The target is a cytochrome c from Hyphomonadaceae, a member of a well-known family of small heme proteins that carry electrons. The sequence used may be a single domain of it.

Target sequence: MDNGMTPAEQVKAREAQFKKMGKAFKTISDQLKASEPDVAAIQAAAASVPVESAGLADWFPAGSGPESGVKTDALPAIWEQPDLFAEKIADFRAASDALATTAEGGDISAIGAAFGTTGGTCKSCHEKFREDD

The binder is a nanobody, a single antibody domain that usually grips its target with three loops, CDR1, CDR2 and CDR3. Residues are numbered sequentially along each chain as shown.

Starting binder sequence: QVQLQESGGGLVEAGGSLRLSCLGSGLDPLLDAMGWFRQAPGKEREFVASIRWLTGRTNYADSVKGRFTISRDNAKNTVYLQMSSLKPEDTAVYYCAGIDLFRDKVWGQGTQVTVSS

Backbone model:
């Protein structure tokens, strides 16, 4: 994402990527709570997450944090503790891959468990690396 | 669907205490935090307190620090707001909110708190 973009453009770009991924997560969550889940919708949404998040490690170029003066929820810890940040990304990507694979089987109970694991990796990363609401 | 039901509001004299409760149902893995917001007549809804669902870490608006305490009971899917040393300016409708990973909120119906002088 550091292709001559300003910090403001970099922040906007990553927020758009997170919003796209968020739509997939919302679809899965809504269907898991439905009395008659749309399994195909779950499968499509789960499959899209690994694809949409493939560049996640690149969404946080140096200089795009709060030190830039641009409003962002990203905390300086992302760039101060890059090994821990990379570890959280790896956890999320492993969980999202497993969710996509699990969803192929169509078992709602198994999908729910894998989705919960994936959500947990998001929360774990946000605890250290995202500003409080 | 996530549903939130507040209780515990009422009329209280300045200096008094109230405890608000918020019962959640239909909570899902996207839930990041639960919180309380309030809206006084003629004013915008403002943040009061929040608690992270995973870790229990709390956050408070400056205007309520030291007087209000947010807590939760995981087994009951309930969040509490203990309000002490209440002032007339704390008068408002208090709303419980569920806050997801993407900062989208689901709101309760609200409960009135009125602090008389």
């Amino acid at each position: 994402m550091d292709n001559g973009m300003t910090p403001a453009e970099q922040v906007k770009a990553r927020e758009a990527q997170f919003k796209k991924m968020g739509k997939a997560f919302k679809t899965i969550s809504d269907q898991l709570k439905a009395s008659e889940p749309d399994v195909a919708a779950i499968q499509a949404a789960a499959a899209s997450v690994p694809v949409e998040s493939a560049g996640l490690a690149d969404w946080f170029p140096a200089g795009s944090g709060p030190e830039s003066g641009v409003k962002t929820d990203a905390l300086p810890a992302i760039w101060e503790q890059p090994d821990l940040f990379a570890e959280k990304i790896a956890d999320f990507r492993a969980a999202s891959d497993a969710l996509a694979t699990t969803a192929e089987g169509g078992d709602i109970s198994a999908i729910g468990a894998a989705f919960g694991t994936t959500g947990g990796t998001c929360k774990s990363c946000h605890e250290k690396f995202r500003e409080d609401d | 669907q996530v549903q939130l039901q507040e209780s515990g509001g009422g009329l209280v004299e300045a200096g008094g205490s109230l405890r608000l409760s918020c019962l959640g149902s239909g909570l899902d893995p996207l839930l990041d935090a639960m919180g309380w917001f309030r809206q006084a007549p003629g004013k915008e809804r403002e943040f009061v307190a929040s608690i992270r669902w995973l870790t229990g870490r709390t956050n408070y608006a400056d205007s309520v620090k030291g007087r209000f305490t947010i807590s939760r009971d995981n087994a009951k899917n309930t969040v509490y707001l203990q309000m002490s040393s209440l002032k007339p300016e704390d008068t408002a409708v208090y709303y419980c909110a569920g806050i997801d990973l993407f900062r989208d909120k689901v709101w309760g119906q609200g409960t009135q708190v009125t602090v008389s002088s």

Everything said here about structure and binding comes from computed predictions; none of it was measured.

In the starting model, all three loops met a surface built from target helices and the loops beside them. In CDR1, the binder's P29 and L30 lay against the target's F115, with L30 also reaching F25, while D28 paired with the target's K33. In CDR2, R52 and R57 formed salt bridges with the target's E127 and D132. In CDR3, L101 and F102 supplied greasy contacts, D100 and D104 paired with the target's K26, and R103 reached D73 and D133. The site therefore offered a greasy patch, some lysines, and a cluster of acids near the end of the target chain.

This design was the first baseline. Each trial edited the current baseline, and an edit was carried forward only if the prediction improved.

## Trial 1: D32E/A33R/F102L

Binding after D32E/A33R/F102L was predicted to be stronger, so the edited design became the baseline. In CDR1, D32 had a salt bridge with the target's R130. E32 kept it and added packing on K123 and a hydrogen bond to H126. A33 had touched nothing steadily, whereas R33 formed a salt bridge with D133. In CDR3, F102 had packed on G22 and F25, and its replacement L102 packed on G22 and K26. A plausible reason is the new positive charge at position 33, facing an acidic part of the target. The edits came together, so their shares can't be separated.

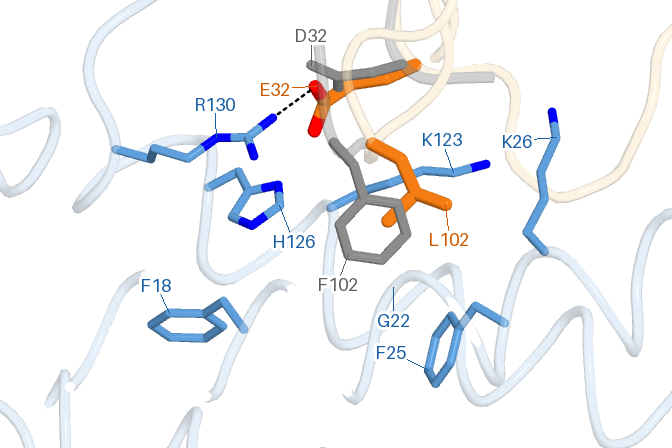
Close-up of D32E and F102L, with the old side chains in gray, the new ones in orange and target residues, including G22, K26, K123, H126 and R130, in blue. The close-ups each come from a single predicted structure, whose polar contacts are dashed; the text follows the consensus of the predictions, so the two can differ.

## Trial 2: L54V/T55G

Consider L54V/T55G, two neighbouring edits in CDR2, which were predicted to improve binding and became part of the baseline. L54 had only grazed the target's K123, while V54 packed on K123 and S124. T55 had packed on E127 and hydrogen-bonded to it, and G55 hardly met it. The binder's R52 and R57 also lost their salt bridges with E127, though their pairing with D132 remained. The prediction improved despite these polar losses. One inference is that the smaller side chains let the loop settle closer, but the pair was never split, so neither edit can claim the gain.

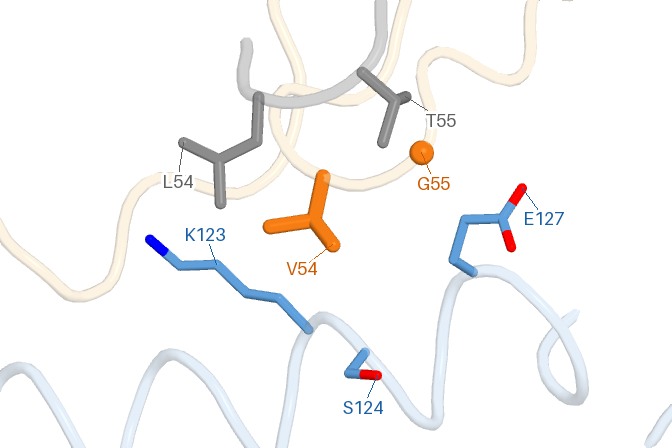
Close-up of L54V and T55G, with the target's K123, S124 and E127.

## Trial 3: E32L/R52L

Per the prediction, E32L/R52L badly compromised binding, and the baseline stayed as it was. Both edits replaced a charged side chain with a greasy one. In the baseline, E32 of CDR1 packed on the target's H126 and hydrogen-bonded to it. R52 of CDR2 packed on H126 and E127 and held a salt bridge with D132. The model of the variant was too uncertain for its new contacts to be read. The likely reason is that leucine can't replace charged or hydrogen-bonding partners on so polar a surface. Which of the two losses mattered more is unknown.

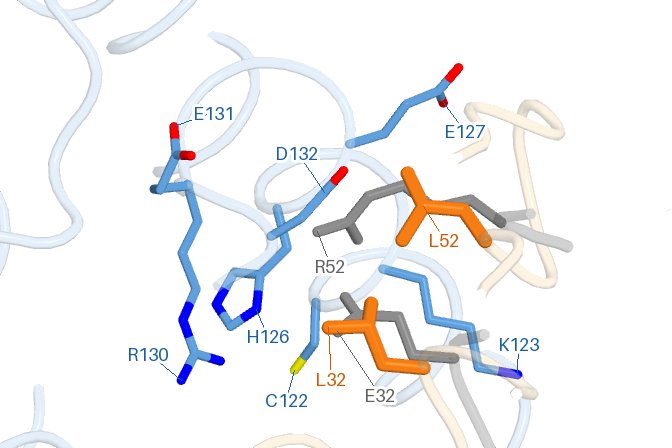
Close-up of E32L and R52L, with target residues including K123, H126, E127 and D132.

## Trial 4: L31N

The L31N variant was expected to show stronger binding than the baseline, and it took over that role. Position 31 is in CDR1, and both L31 and N31 used the backbone, not the side chain, to hydrogen-bond with the target's K123. Nearby, the binder's E32 gained packing on K123, while P29 lost its packing on G116. These small shifts don't clearly explain the gain. Since neither side chain had a listed target contact, a tentative inference is that a polar group is simply more at ease than a greasy one where no greasy partner is on offer.

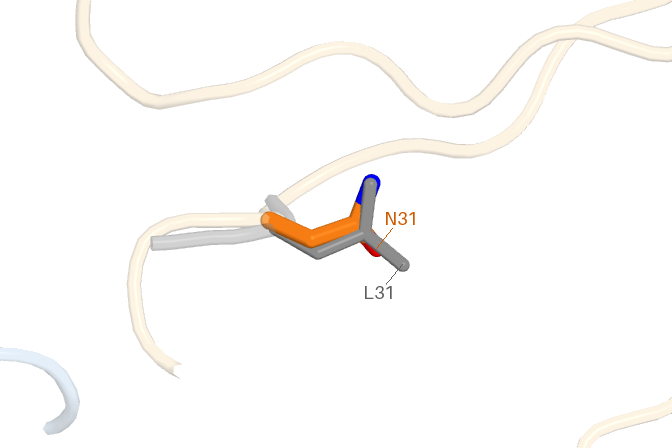
Close-up of L31N, where no target residue is close enough to be drawn.

## Trial 5: L30Y/R33K/K105H

The L30Y/R33K/K105H variant bound the target far worse, according to the prediction, and was dropped. In CDR1, L30 had packed on the target's F25, K26 and F115. Y30 kept F25 and K26, swapped F115 for S29, and hydrogen-bonded to the backbone of G22. K33 still formed salt bridges with the acids D132 and D133, much as R33 had with D133. In CDR3, residue 105 barely reached D133 either way. Charge pairing thus survived, and the listed contacts don't account for so large a drop. The bulkier, more polar tyrosine may have fitted the greasy pocket poorly, but the three edits weren't separated.

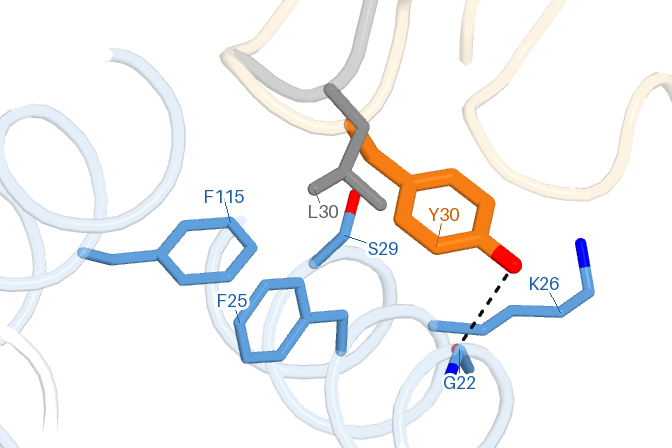
Close-up of L30Y, with the target's G22, F25, K26, S29 and F115.

## Trial 6: E32D/V54L/R103G

Binding after E32D/V54L/R103G was predicted to be far weaker, so the baseline held. In CDR1, E32 had packed on K123 and H126 and hydrogen-bonded to H126, but the shorter D32 only brushed K123. In CDR2, L54 packed on K123 as V54 had, and touched S124 too. The starkest change was in CDR3. R103 had formed salt bridges with the target's D73 and D133 and a hydrogen bond to the backbone of E131, whereas G103 had no steady contact. The probable reason is the loss of a positive charge among acids, though the other edits may have contributed.

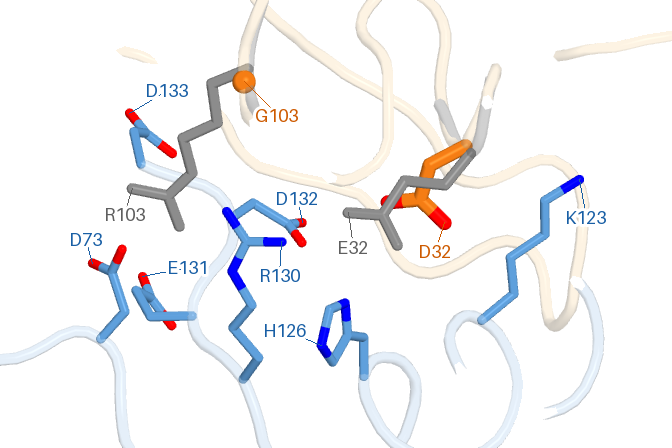
Close-up of E32D and R103G, with target residues including D73, K123, H126, E131 and D133.

## Trial 7: P29W/R57D

Consider P29W/R57D, which was predicted to worsen binding greatly and was not kept. In CDR1, P29 had packed on F115, with a backbone hydrogen bond to K123. W29 covered more of the greasy patch, packing on F25, F115, G119 and C122. In CDR2, R57 had a salt bridge with D132, but D57 placed a negative charge near that same acid. The whole pose shifted, and N31 and E32 lost their hydrogen bonds to K123 and H126. Repulsion between like charges at position 57 is a reasonable inference, but the large tryptophan could equally have disturbed the fit.

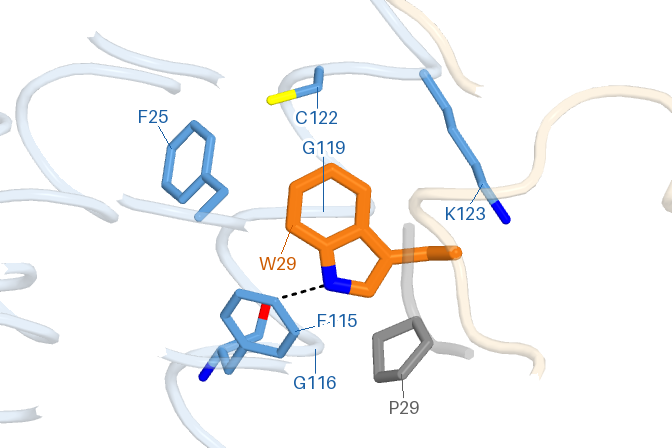
Close-up of P29W, with target residues including F25, F115, G119, C122 and K123.

## Trial 8: G55D

Per the prediction, G55D compromised binding severely, and the baseline was unchanged. This was a single edit in CDR2, so the result belongs to it alone. G55 had barely met the target's E127, while D55 set a negative charge close to that negative residue. Around it, R57 lost its hydrogen bond to the backbone of E127, R52 stopped packing on H126, and E32 stopped packing on K123. Repulsion between the two acids is the likely cause.

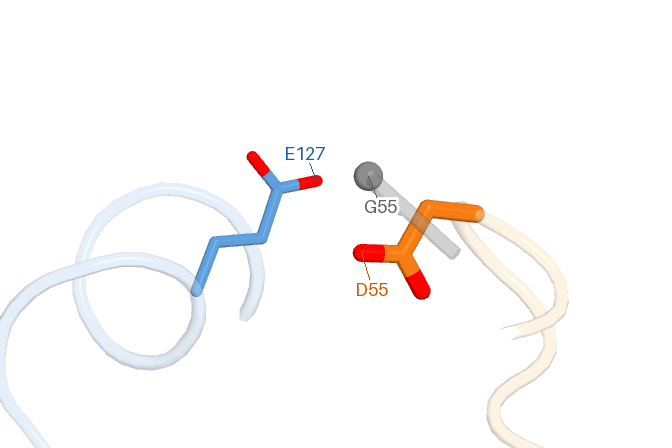
Close-up of G55D, with the target's E127.

## Trial 9: L30Y/V54N/L101E

The L30Y/V54N/L101E variant was expected to show far weaker binding than the baseline, and it was set aside. Each edit made a greasy position more polar. In the baseline, L30 of CDR1 packed on F25, K26 and F115, V54 of CDR2 packed on K123, and L101 of CDR3 packed on C122 while its backbone hydrogen-bonded to R130. The variant's placement was too unsure to show what replaced these contacts. The loss of greasy surface is a fair suspect, with no way to tell which position weighed most.

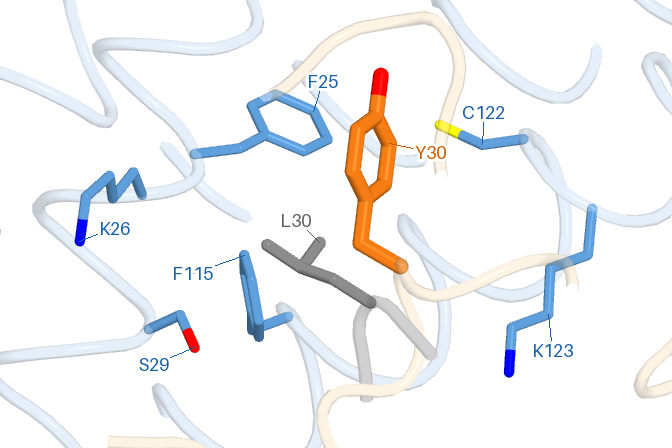
Close-up of L30Y, with the target's F25, K26, S29, F115, C122 and K123.

## Trial 10: P29L/R57E/D104I

The P29L/R57E/D104I variant was predicted to bind the target much worse, and the baseline stood. In the baseline, P29 packed on F115, R57 of CDR2 held a salt bridge with D132 and hydrogen-bonded to the backbone of E127 and R130, and D104 of CDR3 paired with K26. No reliable pose emerged for the variant, so its own contacts are unknown. On charge alone, E57 would face acids where an arginine had been, and I104 could not pair with a lysine. Either change, or both, may lie behind the drop.

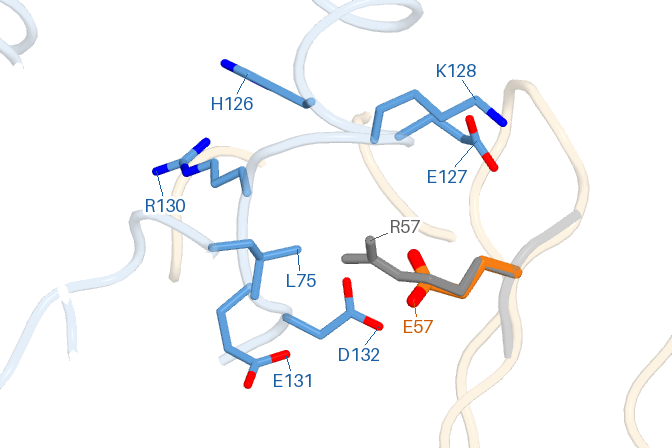
Close-up of R57E, the variant laid onto the earlier design's pose, with target residues including E127, R130, E131 and D132.

## Trial 11: S50A/D100G/L102K

Binding after S50A/D100G/L102K was predicted to be far weaker, and nothing was carried forward. S50 of CDR2 had hardly touched the target's D132. In CDR3, D100 had a salt bridge with K26, and L102 packed on G22 and K26. The variant's pose could not be trusted, so the explanation rests on what was removed. D100G took away a negative charge that faced K26, and L102K put a positive one near it. That reversal is a likely reason, though the edits were not tested apart.

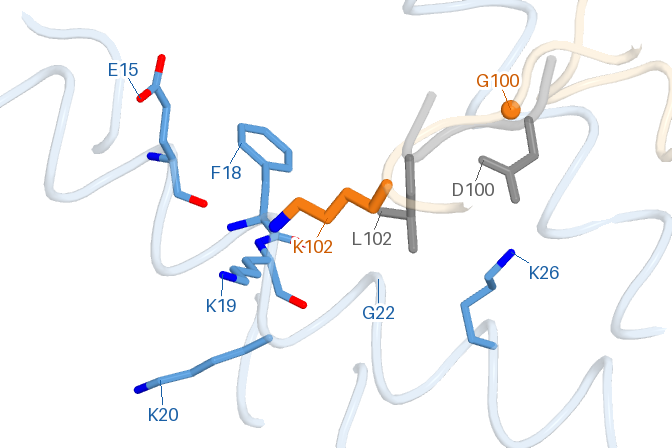
Close-up of D100G and L102K, the variant laid onto the earlier design's pose, with target residues including G22 and K26.

## Trial 12: S50K/L101Y

Consider S50K/L101Y, which was predicted to worsen binding by a wide margin and was rejected. In CDR2, K50 gained a salt bridge with D133, where S50 had only skimmed D132. In CDR3, L101 had packed on C122, while Y101 packed on G22, F25 and H126 and hydrogen-bonded to the backbone of F18 and G22. Its own backbone bond to R130 remained. Meanwhile E32, R33 and R52 each lost some packing. The new contacts look favorable on paper, so they don't explain the result. Perhaps the larger tyrosine disturbed its neighbours.

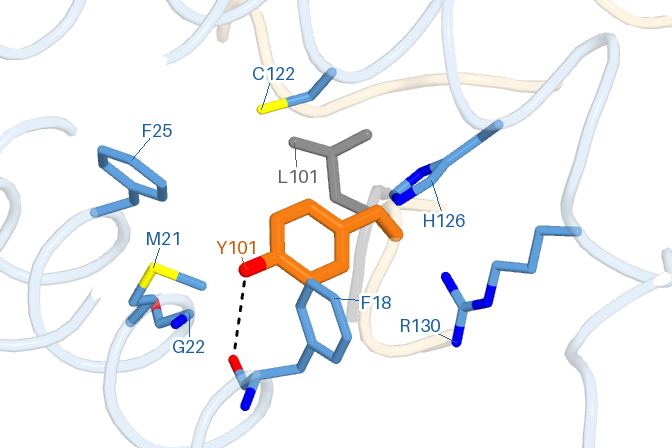
Close-up of L101Y, with target residues including F18, G22, F25, C122, H126 and R130.

## Trial 13: R57K/R103G

Per the prediction, R57K/R103G compromised binding heavily, leaving the baseline in place. In CDR2, R57 had paired with D132 and hydrogen-bonded to the backbone of E127 and R130. K57 gave up those hydrogen bonds but formed salt bridges with E131 and D132. In CDR3, G103 abandoned R103's salt bridges with D73 and D133 and had no steady contact of its own. Since position 57 stayed positive and paired, the missing charge at 103 is the likelier cause, although this trial alone can't prove it.

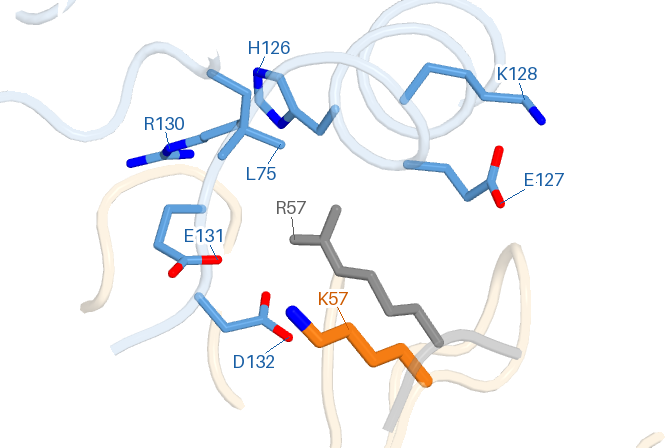
Close-up of R57K, with target residues including E127, R130, E131 and D132.

## Trial 14: V54I

The V54I variant was expected to bind on par with the baseline, which was therefore kept. In CDR2, V54 and I54 both packed on the target's K123, and no other contact changed. The two side chains are both greasy and branched, differing only modestly in size, which probably explains why the swap made little difference.

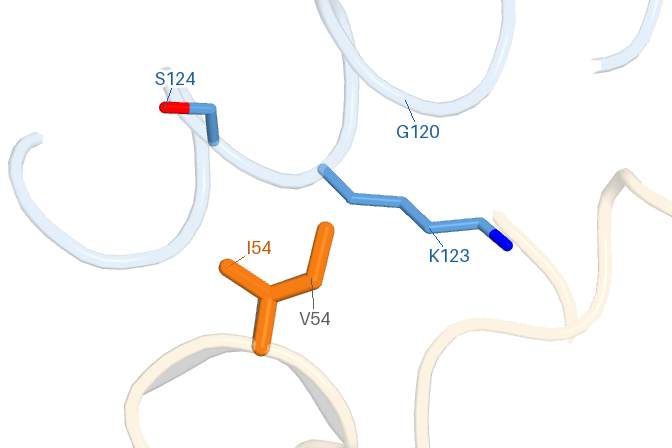
Close-up of V54I, with the target's G120, K123 and S124.

## Trial 15: L30M

The L30M variant was predicted to bind the target about equally well, so the baseline remained. In CDR1, L30 had packed on F25, K26 and F115. M30 held on to F25 and F115 and exchanged K26 for S29, while P29 regained packing on G116. Methionine is greasy and similar in size to leucine, so it likely serves the same greasy patch.

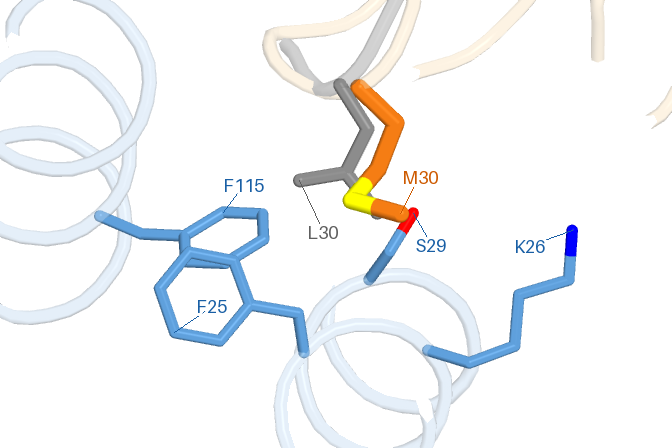
Close-up of L30M, with the target's F25, K26, S29 and F115.

## Trial 16: R57K

Binding after R57K was predicted to be about the same, and the baseline was retained. K57 replaced R57's salt bridge with D132 by one with E131, and lost the hydrogen bonds to the backbone of E127 and R130. R52 next door gave up packing on H126 and E127 but gained hydrogen bonds to the backbone of H126 and R130. A positive charge near the acids seems to be what counts here. The result also sharpens trial 13: with R57K alone close to neutral, the heavy loss there points to R103G.

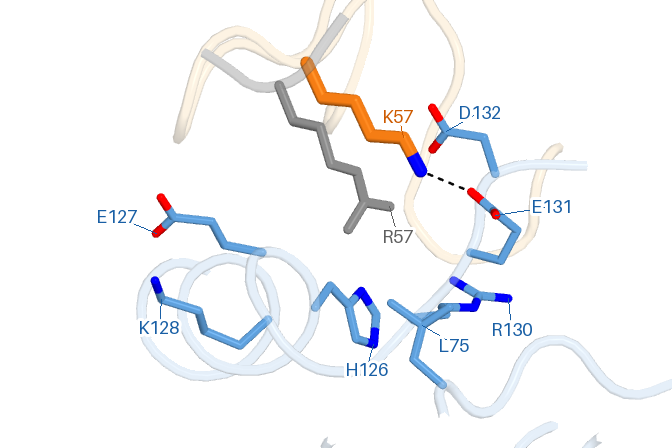
Close-up of R57K, with target residues including E127, R130, E131 and D132.

## Trial 17: G55N/L102F/R103G

Consider G55N/L102F/R103G, which was predicted to worsen binding greatly and was not adopted. In CDR2, N55 packed on E127, which G55 had barely met, while V54 lost its packing on K123. In CDR3, F102 packed on G22 and F25, where L102 had used G22 and K26. G103 again lacked the salt bridges with D73 and D133, and only grazed R130. Losing that arginine is the likeliest reason, in line with trials 13 and 16, but the other edits can't be cleared.

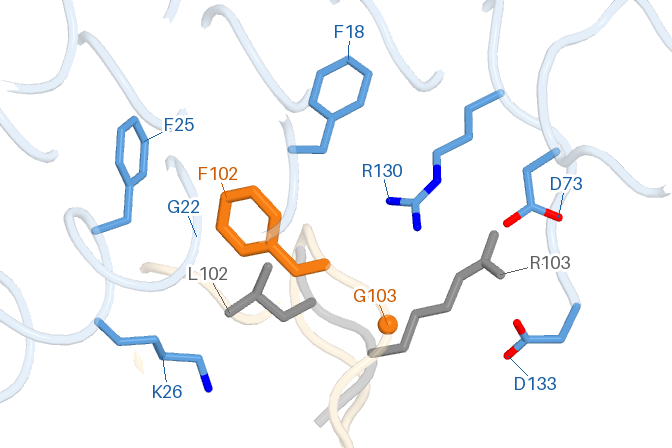
Close-up of L102F and R103G, with target residues including G22, F25, K26, D73, R130 and D133.

## The final design

The best design was the baseline set in trial 4, carrying D32E, A33R, F102L, L54V, T55G and L31N. It was predicted to bind far better than the start, with a confidently modelled interface.

Final binder sequence: QVQLQESGGGLVEAGGSLRLSCLGSGLDPLNERMGWFRQAPGKEREFVASIRWVGGRTNYADSVKGRFTISRDNAKNTVYLQMSSLKPEDTAVYYCAGIDLLRDKVWGQGTQVTVSS

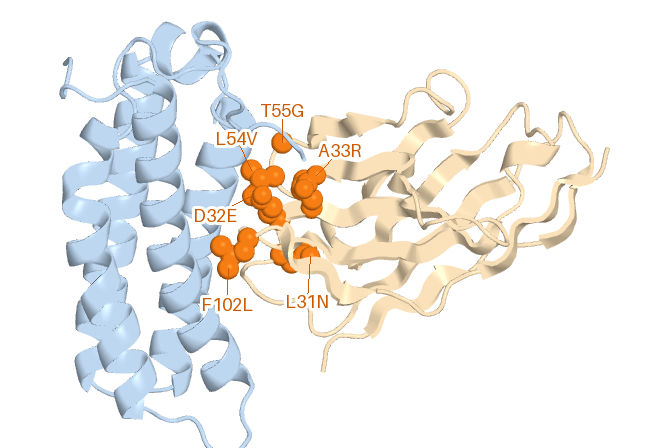
The whole final complex, with the target in pale blue, the binder in pale orange, and the side chains that differ from the start as orange spheres.

## What this target wants from a binder

The predictions favor positive side chains facing the target's acids. R103 is the best supported: every variant with glycine there fell far behind, and comparing trials 13 and 16 points to that edit. At position 57, arginine and lysine looked interchangeable, while acids appeared only in failed combinations. R33 and R52 fit the same pattern, with less proof.

Near K26, the predictions favor keeping the acids D100 and D104, though each was replaced only alongside other edits. E32 suits the spot beside K123 and H126, and both leucine and the shorter aspartate came with losses, again in company.

The greasy patch around F25 and F115 accepts leucine or methionine at position 30; tyrosine appeared only in failing groups. Leucine at 101 and 102 and proline at 29 belong to the best design, but no single-edit trial tested them. Position 54 accepts valine or isoleucine against K123.

At position 55, stay small and avoid a negative charge, since aspartate near E127 was costly by itself. At position 31, asparagine was favored over leucine, for reasons the contacts leave open.

Above all, match charge to charge, and don't judge an edit by its new contacts alone: several variants gained plausible ones and were still predicted to bind far worse.